# Fitting an antibody around a thioredoxin's tryptophan

A tryptophan sits just ahead of the Cys-Gly-Pro-Cys motif typical of thioredoxins, offering an antibody a broad aromatic surface. Our target is a thioredoxin domain-containing protein from Mamiellales, and our binder is an antibody Fv.

Target sequence: MAHARALSFRARAGAARATLRERRGRKSSIVARGTTCGKVEKMNAEELEIAMANRETPMVIDFYATWCGPCVLMSAELEKVQERLGDAVRCVKVDTDEETELATQLQIQGLPTLVFVSPDQSKPALRTEGMLPAETVISVIENELS

Starting Fv: VH: QVQLQESGPGLVAPSQSLSITCTVSGFSLTLYSINWVRQPPGKGLEWLGMIIANGNTAYNSALKSRLSISKDNSKSQVFLKMNSLHTDDTARYYCARLEQWSLDYWGQGTTLTVSS VL: DIVLTQSPASLSASVGETVTITCRASGNLYNRLAWYQQKQGKSPQLLVYYASSLADGVPSRFSGSGSGTQYSLKINSLQPEDFGSYYCQHMKGLLMTFGGGTKLEIK

Here is the predicted structure of the unmutated complex.
């Protein structure tokens, strides 16, 4: 089951370098959020709702749990994405054991789950299950969310 | 391939302590959580506790004062210790791996008999 | 603490029949409900996770359903290897709870 969903996701990956340069023109206050020690912000459901409503860049939302082994690997890859893309993306993470109601509404049944959201509200959100390398995440952001 | 195997003393006298080892292969204890579950003869499953990848533990509240779970990541071993044994602690003891809020792989279990 | 109540406690059925086992919870489980099969003298094996997702290698005659506080495991067209005990399980935070079990016996 998990492998079939991962294969389905990979069919949507592509090149995106041109869209990254296009986003360099944005000077939004991407850093205006709660406390962070790293680059990927941990959010609760209310913080995520506010961040989604005010988004001016693509967002990548990492749904995880503290006991989840592959989630540790995904978090490390997402830190690379945030560092590589800087203020062109907002990478966040949500603990599904703390935000159980939100995780249920979104039907998060496998971990990690990534949700990719375009600032263009006419585009649908994308979601994947399983760990993805940073290069694949960047490709999705650049090819599918601009 | 994922495997878990429990080993323990088999027979222990009351008031003594239990130490059971879970040896795992096919995955890393630095990335996966391990649970302990016991089953008294003819009865159901009782969760005892877990140790998660970062070393934090959680325990069944009814047994917490007597339980200690630890691990050695380099040896791929998880340890269950239980003090002040009673005859009611007679059971088959399992270790199992946590995935997706459930236990996807189980050891074959090891039987503990507490008898004077 | 969440309490899980399984019913029935025991059940007799014939090969080829369809049976349903239920798990009722004292509070919302948010679909974080698993089912296990335990054959006599063997370790438990995961059948269903997240209320309705089949674990790898589990035959399609098994299905899980439910939400909120009520969940069911259905076994279509029972086979001889399906007899044994069945347990539901929930995890809240880092705490796990098992149901009391259902023993499925050959009629």
């Amino acid at each position: 089951m998990a492998h079939a969903r991962a294969l389905s996701f990979r069919a949507r990956a592509g090149a995106a370098r041109a869209t990254l340069r296009e986003r360099r023109g944005r000077k939004s206050s991407i850093v205006a959020r709660g406390t962070t020690c790293g680059k990927v912000e941990k959010m609760n459901a209310e913080e995520l709702e506010i961040a989604m409503a005010n988004r001016e860049t693509p967002m990548v939302i990492d749904f995880y749990a503290t006991w989840c082994g592959p989630c540790v690997l995904m978090s490390a890859e997402l830190e690379k994405v945030q560092e590589r893309l800087g203020d062109a993306v907002r990478c966040v993470k949500v603990d599904t054991d703390e935000e159980t109601e939100l995780a249920t509404q979104l039907q998060i049944q496998g971990l990690p789950t990534l949700v990719f959201v375009s600032p263009d509200q006419s585009k649908p959100a994308l979601r994947t299950e399983g760990m993805l390398p940073a290069e694949t995440v960047i490709s999705v952001i650049e090819n599918e969310l601009s | 391939q994922v495997q878990l195997q429990e080993s323990g003393p088999g027979l222990v006298a009351p008031s003594q302590s239990l130490s059971i080892t879970c040896t795992v292969s096919g995955f890393s204890l630095t990335l996966y959580s391990i649970n302990w579950v016991r089953q008294p003869p003819g009865k159901g499953l009782e969760w005892l506790g877990m140790i998660i990848a970062n070393g934090n533990t959680a325990y069944n509240s009814a047994l917490k004062s007597r339980l200690s779970i630890s691990k050695d990541n380099s040896k791929s071993q998880v340890f269950l210790k239980m003090n002040s044994l009673h005859t009611d602690d007679t059971a088959r003891y399992y270790c199992a791996r946590l995935e997706q809020w459930s236990l996807d792989y189980w050891g074959q279990g090891t039987t503990l008999t507490v008898s004077s | 603490d969440i309490v899980l109540t399984q019913s029935p406690a025991s059940l007799s059925a014939s090969v080829g029949e369809t049976v349903t086992i239920t798990c009722r919870a004292s509070g919302n489980l948010y679909n974080r409900l698993a089912w296990y099969q335990q054959k006599q003298g063997k370790s438990p094996q995961l059948l269903v996770y997240y209320a309705s997702s089949l674990a790898d290698g589990v035959p399609s005659r098994f299905s899980g359903s439910g939400s909120g506080t009520q969940y069911s495991l259905k076994i279509n067209s029972l086979q001889p290897e399906d007899f044994g005990s069945y347990y539901c399980q929930h995890m809240k935070g880092l705490l796990m709870t098992f149901g009391g079990g259902t023993k499925l016996e050959i009629k």

All structures and outcomes here are computed; no affinity has been measured.

H: and L: mark the antibody's heavy and light chains, and residues without a prefix, such as that tryptophan, W67, are the target's. Numbering is sequential along each chain. Every design is built on, and compared with, the best design so far.

## W67 and the nearby loops

What does H:L98→W + H:W101→Y + L:Y50→R + L:D56→S do? H:L98 rests on W67, while H:W101 packs against W67, Q109 and L111 and hydrogen-bonds to D97. L:Y50 lies on I108 and Q109, and L:D56 has no steady contact.

Prediction: The set is strongly disfavored by the calculation. No reliable complex emerges, so there are no new contacts to read. Changing three packing residues together may disrupt the fit.

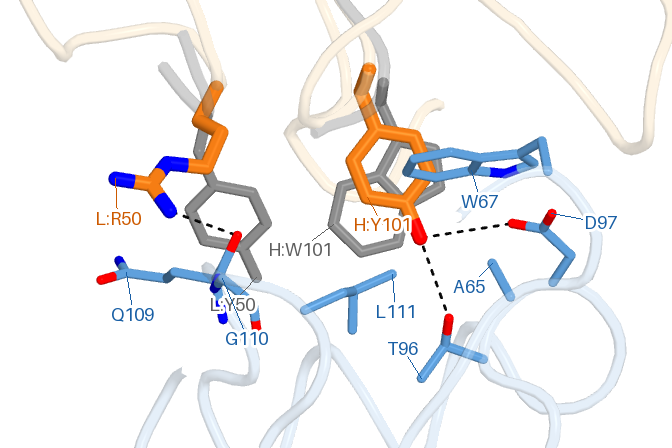
H:W101→Y and L:Y50→R near W67, D97 and Q109, with old side chains gray, new ones orange and target residues blue. In every panel, a dashed line is a polar contact in that particular model; the text goes by what most predictions agree on, which may be fewer bonds.

How does H:A58→G + L:Y30→H fare? H:A58 makes no lasting contact, and L:Y30 packs on T100, E101 and T104 in a target helix.

Prediction: The pair comes out ahead and is carried forward. L:H30 stays on T100 and hydrogen-bonds to E101, so a smaller, polar ring may suit this polar helix. L:R32 trades its bonds with T96 and D97 for contacts with T100 and T104. H:G58 makes no steady contact, though it could matter indirectly.

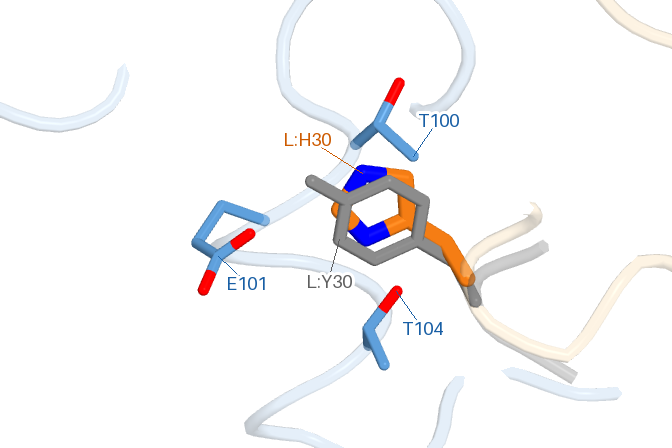
L:Y30→H beside T100, E101 and T104.

What about H:L98→Y + L:K92→Y? The leucine sits against W67, and the lysine only grazes D97 and T100.

Prediction: These swaps are computed to be highly unfavorable, leaving no dependable binding geometry. Both designs with a large aromatic at H:98 have now ended this way, which suggests crowding, although neither tests that swap alone.

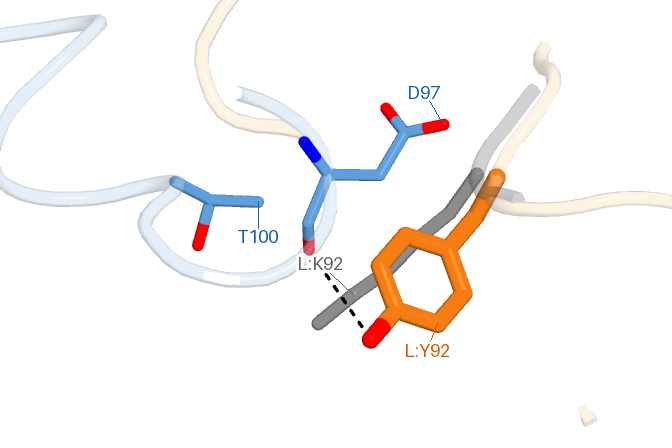
L:K92→Y with D97 and T100.

What happens with H:Q100→T + L:M91→L? H:Q100 packs on G110, and L:M91 on W67.

Prediction: The design falls behind in the prediction. L:L91 still meets W67, but H:T100 leaves G110 and only brushes W67 and Q109. L:Y50 loses I108, L:S53 its hydrogen bond to Q109, and L:L94 its contact with W67. Short, branched threonine may be poorly shaped to reach G110.

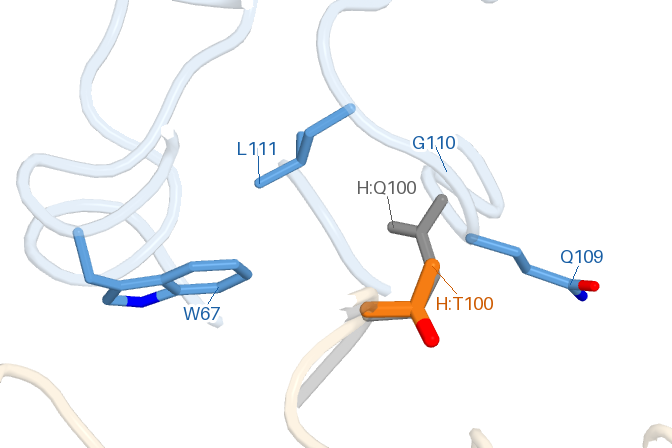
H:Q100→T near W67, Q109, G110 and L111.

And H:S33→A + H:Q100→N + H:S102→K + L:M91→H? H:S33 hydrogen-bonds to the W67 backbone, H:Q100 lies on G110, H:S102 has no steady partner, and L:M91 touches W67.

Prediction: This combination is predicted to improve binding, and all four swaps stay. H:N100 keeps G110 and adds a hydrogen bond to the L111 backbone, while L:H91 sets a ring against W67. These gains may outweigh the bond given up by H:A33. H:K102 makes no steady contact, and L:K92 settles onto D97.

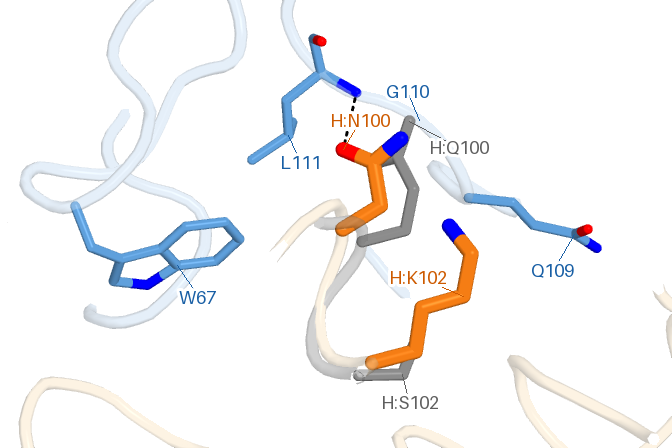
H:Q100→N and H:S102→K with W67, G110 and L111.

## The G69 and Q109 flanks

What follows from H:L31→E + L:Y50→R? H:L31 packs on G69 and L73 and shares a backbone hydrogen bond with G69. L:Y50 covers I108 and Q109.

Prediction: The pair is predicted to impair binding severely. H:E31 retains G69 but loses L73. L:R50 bonds to the Q109 backbone but loses I108, and H:W101 and L:S53 both lose hold of Q109. Charged side chains are probably poor partners for the greasy L73 and I108.

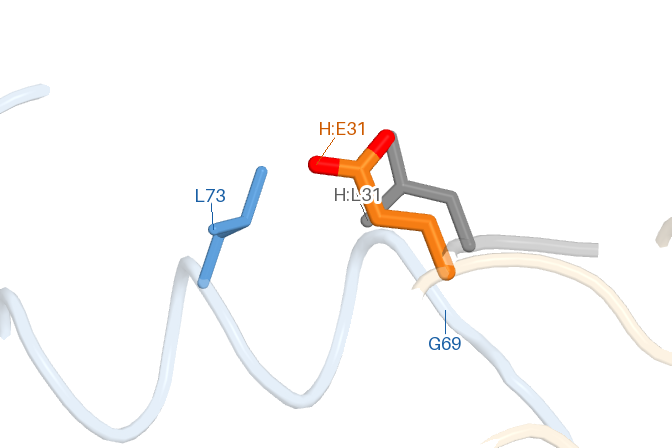
H:L31→E beside G69 and L73.

How about H:Y32→W + L:S53→T? H:Y32 now just skims P70, and L:S53 hydrogen-bonds to Q109.

Prediction: The calculation is essentially indifferent, and neither swap is kept. H:W32 packs on P70, and the hydroxyl of L:T53 preserves the Q109 bond. The added contact brings no evident benefit.

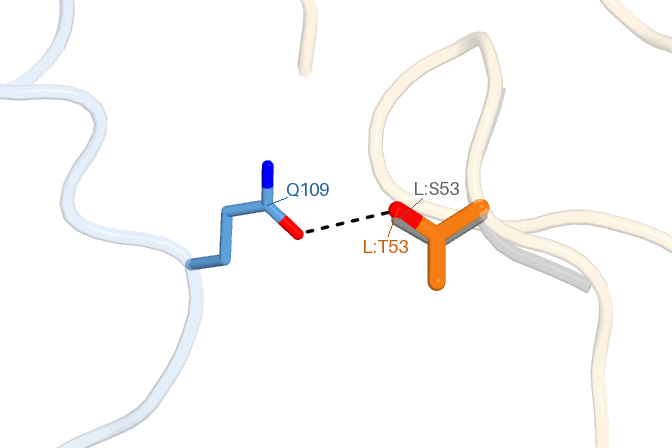
L:S53→T next to Q109.

Where does H:L31→I + L:Y50→K + L:K92→V lead? H:L31 holds G69 and L73, L:Y50 lies on I108 and Q109, and L:K92 rests on D97.

Prediction: It comes out far behind. H:I31 keeps the old contacts and adds P70, but L:K50, like arginine, bonds to the Q109 backbone and misses I108. L:V92 hardly reaches D97. L:R32 regains its salt bridge to D97, yet H:W101 loses both D97 and Q109. The light-chain swaps look the likelier cause.

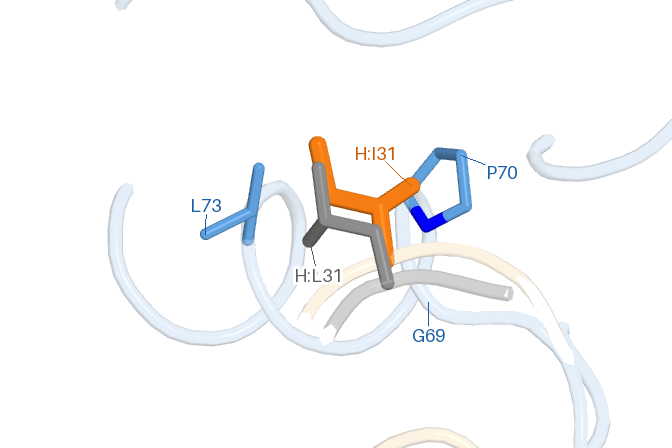
H:L31→I with G69, P70 and L73.

## Around D97 and G110

What comes of H:E99→K + L:K92→H + L:G93→K? H:E99 has no stable contact, L:K92 packs on D97, and L:G93 hydrogen-bonds to D97 through its backbone.

Prediction: The trio is favored by the calculation and becomes the best design so far. L:H92 stays on D97, and L:K93 adds packing to the backbone bond. H:W101 extends to T96 and I108, and L:H30 bonds to T100. H:K99 has no steady contact, but a more positive binder may suit the acidic D97 region.

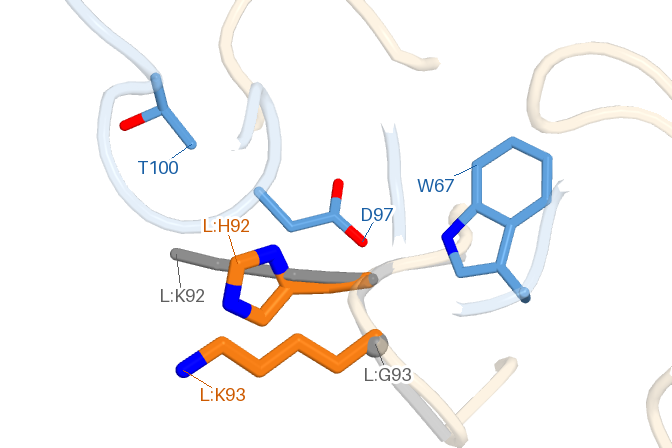
L:G93→K and L:K92→H near W67, D97 and T100.

What is the effect of L:S53→N + L:H91→N + L:H92→K? The old residues bond to Q109, pack on W67 and pack on D97, respectively.

Prediction: The change is computed to be unfavorable. L:N53 and L:K92 keep those contacts, but L:N91 scarcely meets W67, perhaps because a small amide offers less surface than a ring. H:W101 and L:Y50 both lose I108, and L:Y50 also loses Q107.

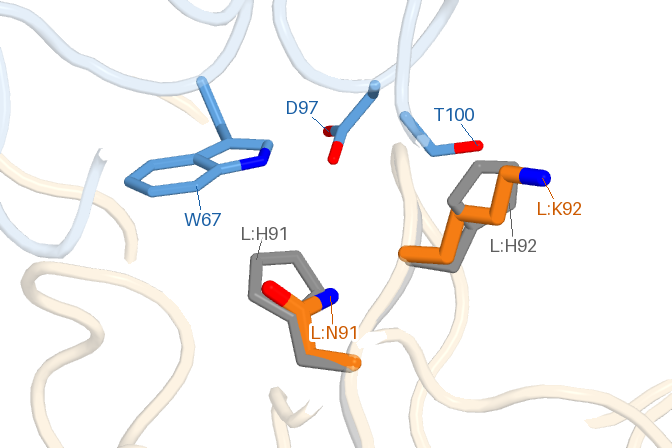
L:H92→K and L:H91→N with W67, D97 and T100.

How does the interface take H:Y32→F + H:N100→R? H:Y32 grazes P70, while H:N100 packs on G110 and bonds to the L111 backbone.

Prediction: The calculation heavily disfavors the pair. H:F32 has no steady contact. H:R100 stays on G110 and forms a salt bridge with E129, but the L111 bond goes, as does the packing of H:W101 and L:Y50 on I108. The long arginine may reach its new partner at the expense of the surrounding fit.

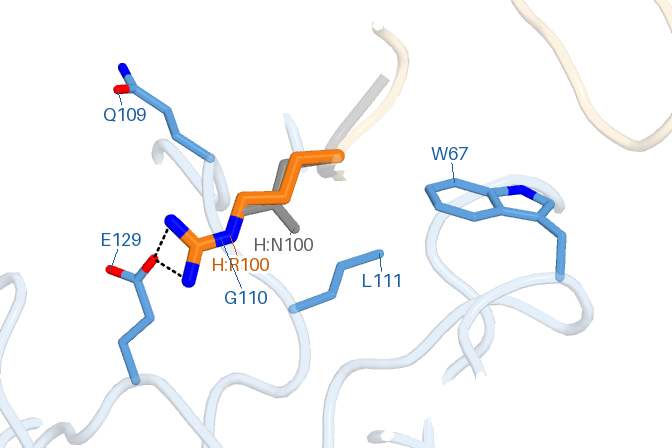
H:N100→R near G110, L111 and E129.

What if we make H:A33→S + H:N100→Q + L:H92→K + L:K93→G, all starting residues? H:A33 has no steady contact, H:N100 engages G110 and L111, and L:H92 and L:K93 flank D97.

Prediction: A large loss of binding is predicted. H:S33 recovers its bond to W67, H:Q100 matches asparagine's contacts, and L:K92 stays on D97. However, L:G93 keeps only the backbone bond, H:W101 loses I108, and L:R32 shifts from T96 and D97 to T104. A looser hold around D97 may contribute.

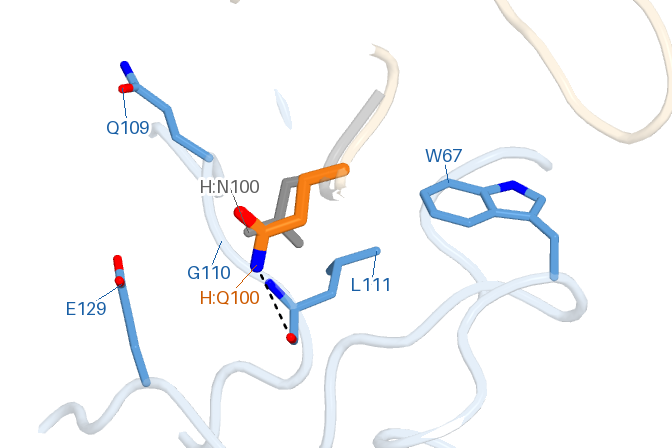
H:N100→Q with Q109, G110 and L111.

And L:H91→W + L:H92→M? The histidines pack on W67 and D97, respectively.

Prediction: This design trails by a wide margin in the prediction. L:W91 still touches W67, but L:M92 lets go of D97, and H:W101 loses T96 and its D97 bond. The larger ring may nudge H:W101 aside, and methionine offers aspartate little polar attraction.

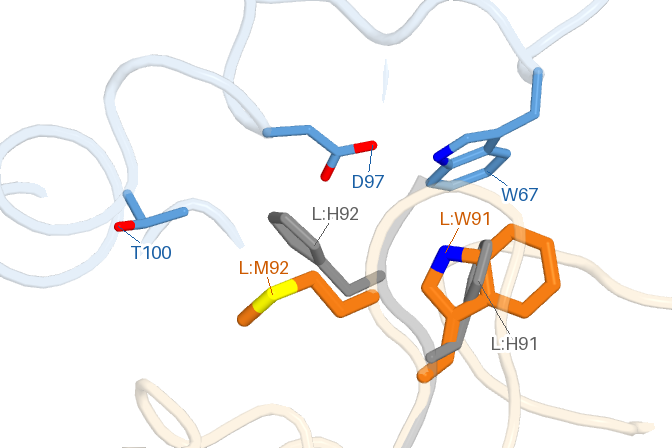
L:H91→W and L:H92→M near W67, D97 and T100.

## The hydrophobic contacts across the site

What does H:L31→V + H:I52→H + L:Y49→S bring? H:L31 bonds to G69 and packs on L73, H:I52 lies against W67, and framework residue L:Y49 brushes Q109.

Prediction: The swaps are computed to be very unfavorable. H:V31 keeps the backbone bond and packs on G69 and P70, but seems too short for L73. H:H52 remains on W67, and L:S49 loses touch. These modest shifts do not fully explain so large a drop.

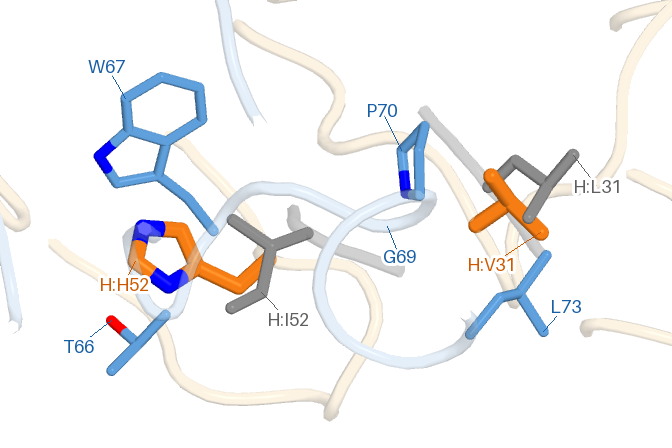
H:L31→V and H:I52→H with W67, G69, P70 and L73.

What happens with H:Y32→V + H:A53→I + H:W101→I + L:K93→R? H:Y32 and H:A53 skim P70 and G69, respectively, and L:K93 holds D97. H:W101 spans W67, T96, I108, Q109 and L111 and bonds to D97.

Prediction: The set is sharply disfavored, and no trustworthy complex forms in the model. H:W101→I is the main suspect, since isoleucine has neither the breadth of an indole ring nor its hydrogen-bond donor.

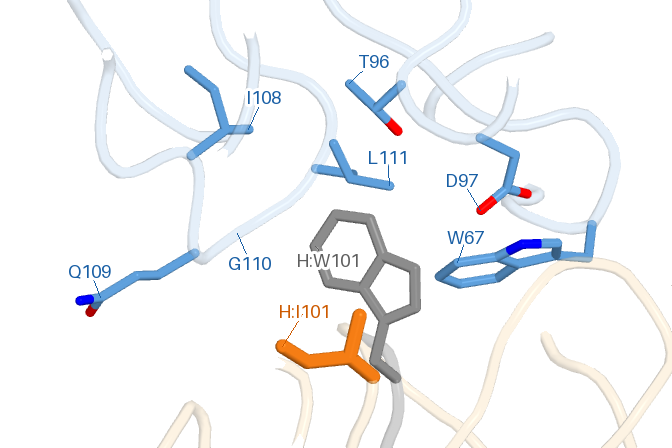
H:W101→I among W67, T96, D97, I108, Q109 and L111.

How does H:Y32→R + H:L98→F + L:Y50→I turn out? H:Y32 lightly touches P70, H:L98 packs on W67, and L:Y50 covers Q107, I108 and Q109.

Prediction: It is predicted to impair binding. H:R32 packs on P70 and H:F98 on W67, so a ring can be accommodated at H:98. L:I50 retains only Q109, suggesting that hydrophobicity cannot replace tyrosine's reach. H:W101 also loses T96 and its D97 bond.

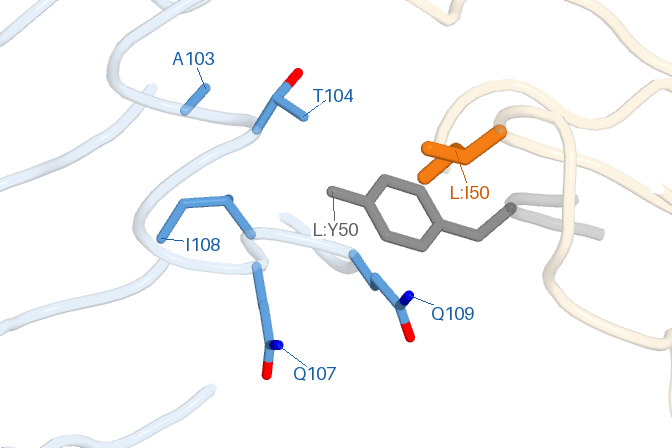
L:Y50→I beside Q107, I108 and Q109.

## The L111 backbone and D97

What about H:N100→Q + L:H92→K on their own? H:N100 engages G110 and the L111 backbone, and L:H92 rests on D97.

Prediction: The pair comes out behind. Both new residues keep those contacts, but H:W101 again loses I108, and L:R32 again leaves T96 and D97 for T104. The drop is smaller than when H:A33→S + L:K93→G came along too, so H:A33, L:K93 or both probably help.

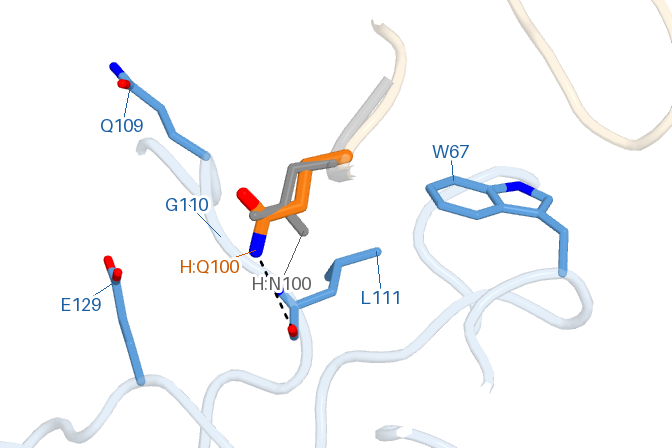
H:N100→Q near G110 and L111.

## What the site asks for

The best design overall carries H:S33→A + H:A58→G + H:E99→K + H:Q100→N + H:S102→K + L:Y30→H + L:M91→H + L:K92→H + L:G93→K. It comes out far ahead of the start in the prediction, with a confidently modelled interface.

Final Fv: VH: QVQLQESGPGLVAPSQSLSITCTVSGFSLTLYAINWVRQPPGKGLEWLGMIIANGNTGYNSALKSRLSISKDNSKSQVFLKMNSLHTDDTARYYCARLKNWKLDYWGQGTTLTVSS VL: DIVLTQSPASLSASVGETVTITCRASGNLHNRLAWYQQKQGKSPQLLVYYASSLADGVPSRFSGSGSGTQYSLKINSLQPEDFGSYYCQHHHKLLMTFGGGTKLEIK

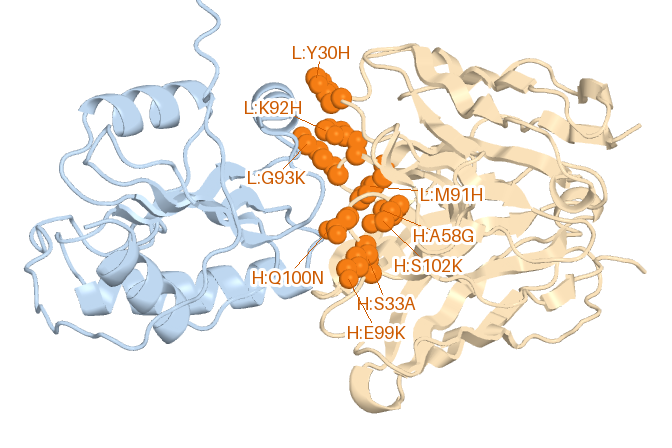
The final complex, with the target pale blue, the binder pale orange and side chains that differ from the start as orange spheres.

No swap was tested alone, so preferences at single positions are inferences. The predictions favor tryptophan at H:101, linking W67, D97 and the I108–L111 loop. Around W67 they favor aliphatic residues at H:52 and H:98 and a compact ring at L:91. On the flanks, leucine at H:31 reaches L73, tyrosine at L:50 covers Q107 to Q109, and a small hydroxyl at L:53 bonds to Q109.

On the polar surfaces, the predictions favor asparagine at H:100 for the L111 backbone and histidine at L:30 against T100. D97 is best served by arginine at L:32, histidine at L:92 and lysine at L:93.

They argue against replacing H:W101 or L:Y50, putting charge against L73 or I108, adding bulk at H:98 or L:91, and placing nonpolar residues at L:92. A new salt bridge or hydrogen bond is not enough when the packing around it gives way.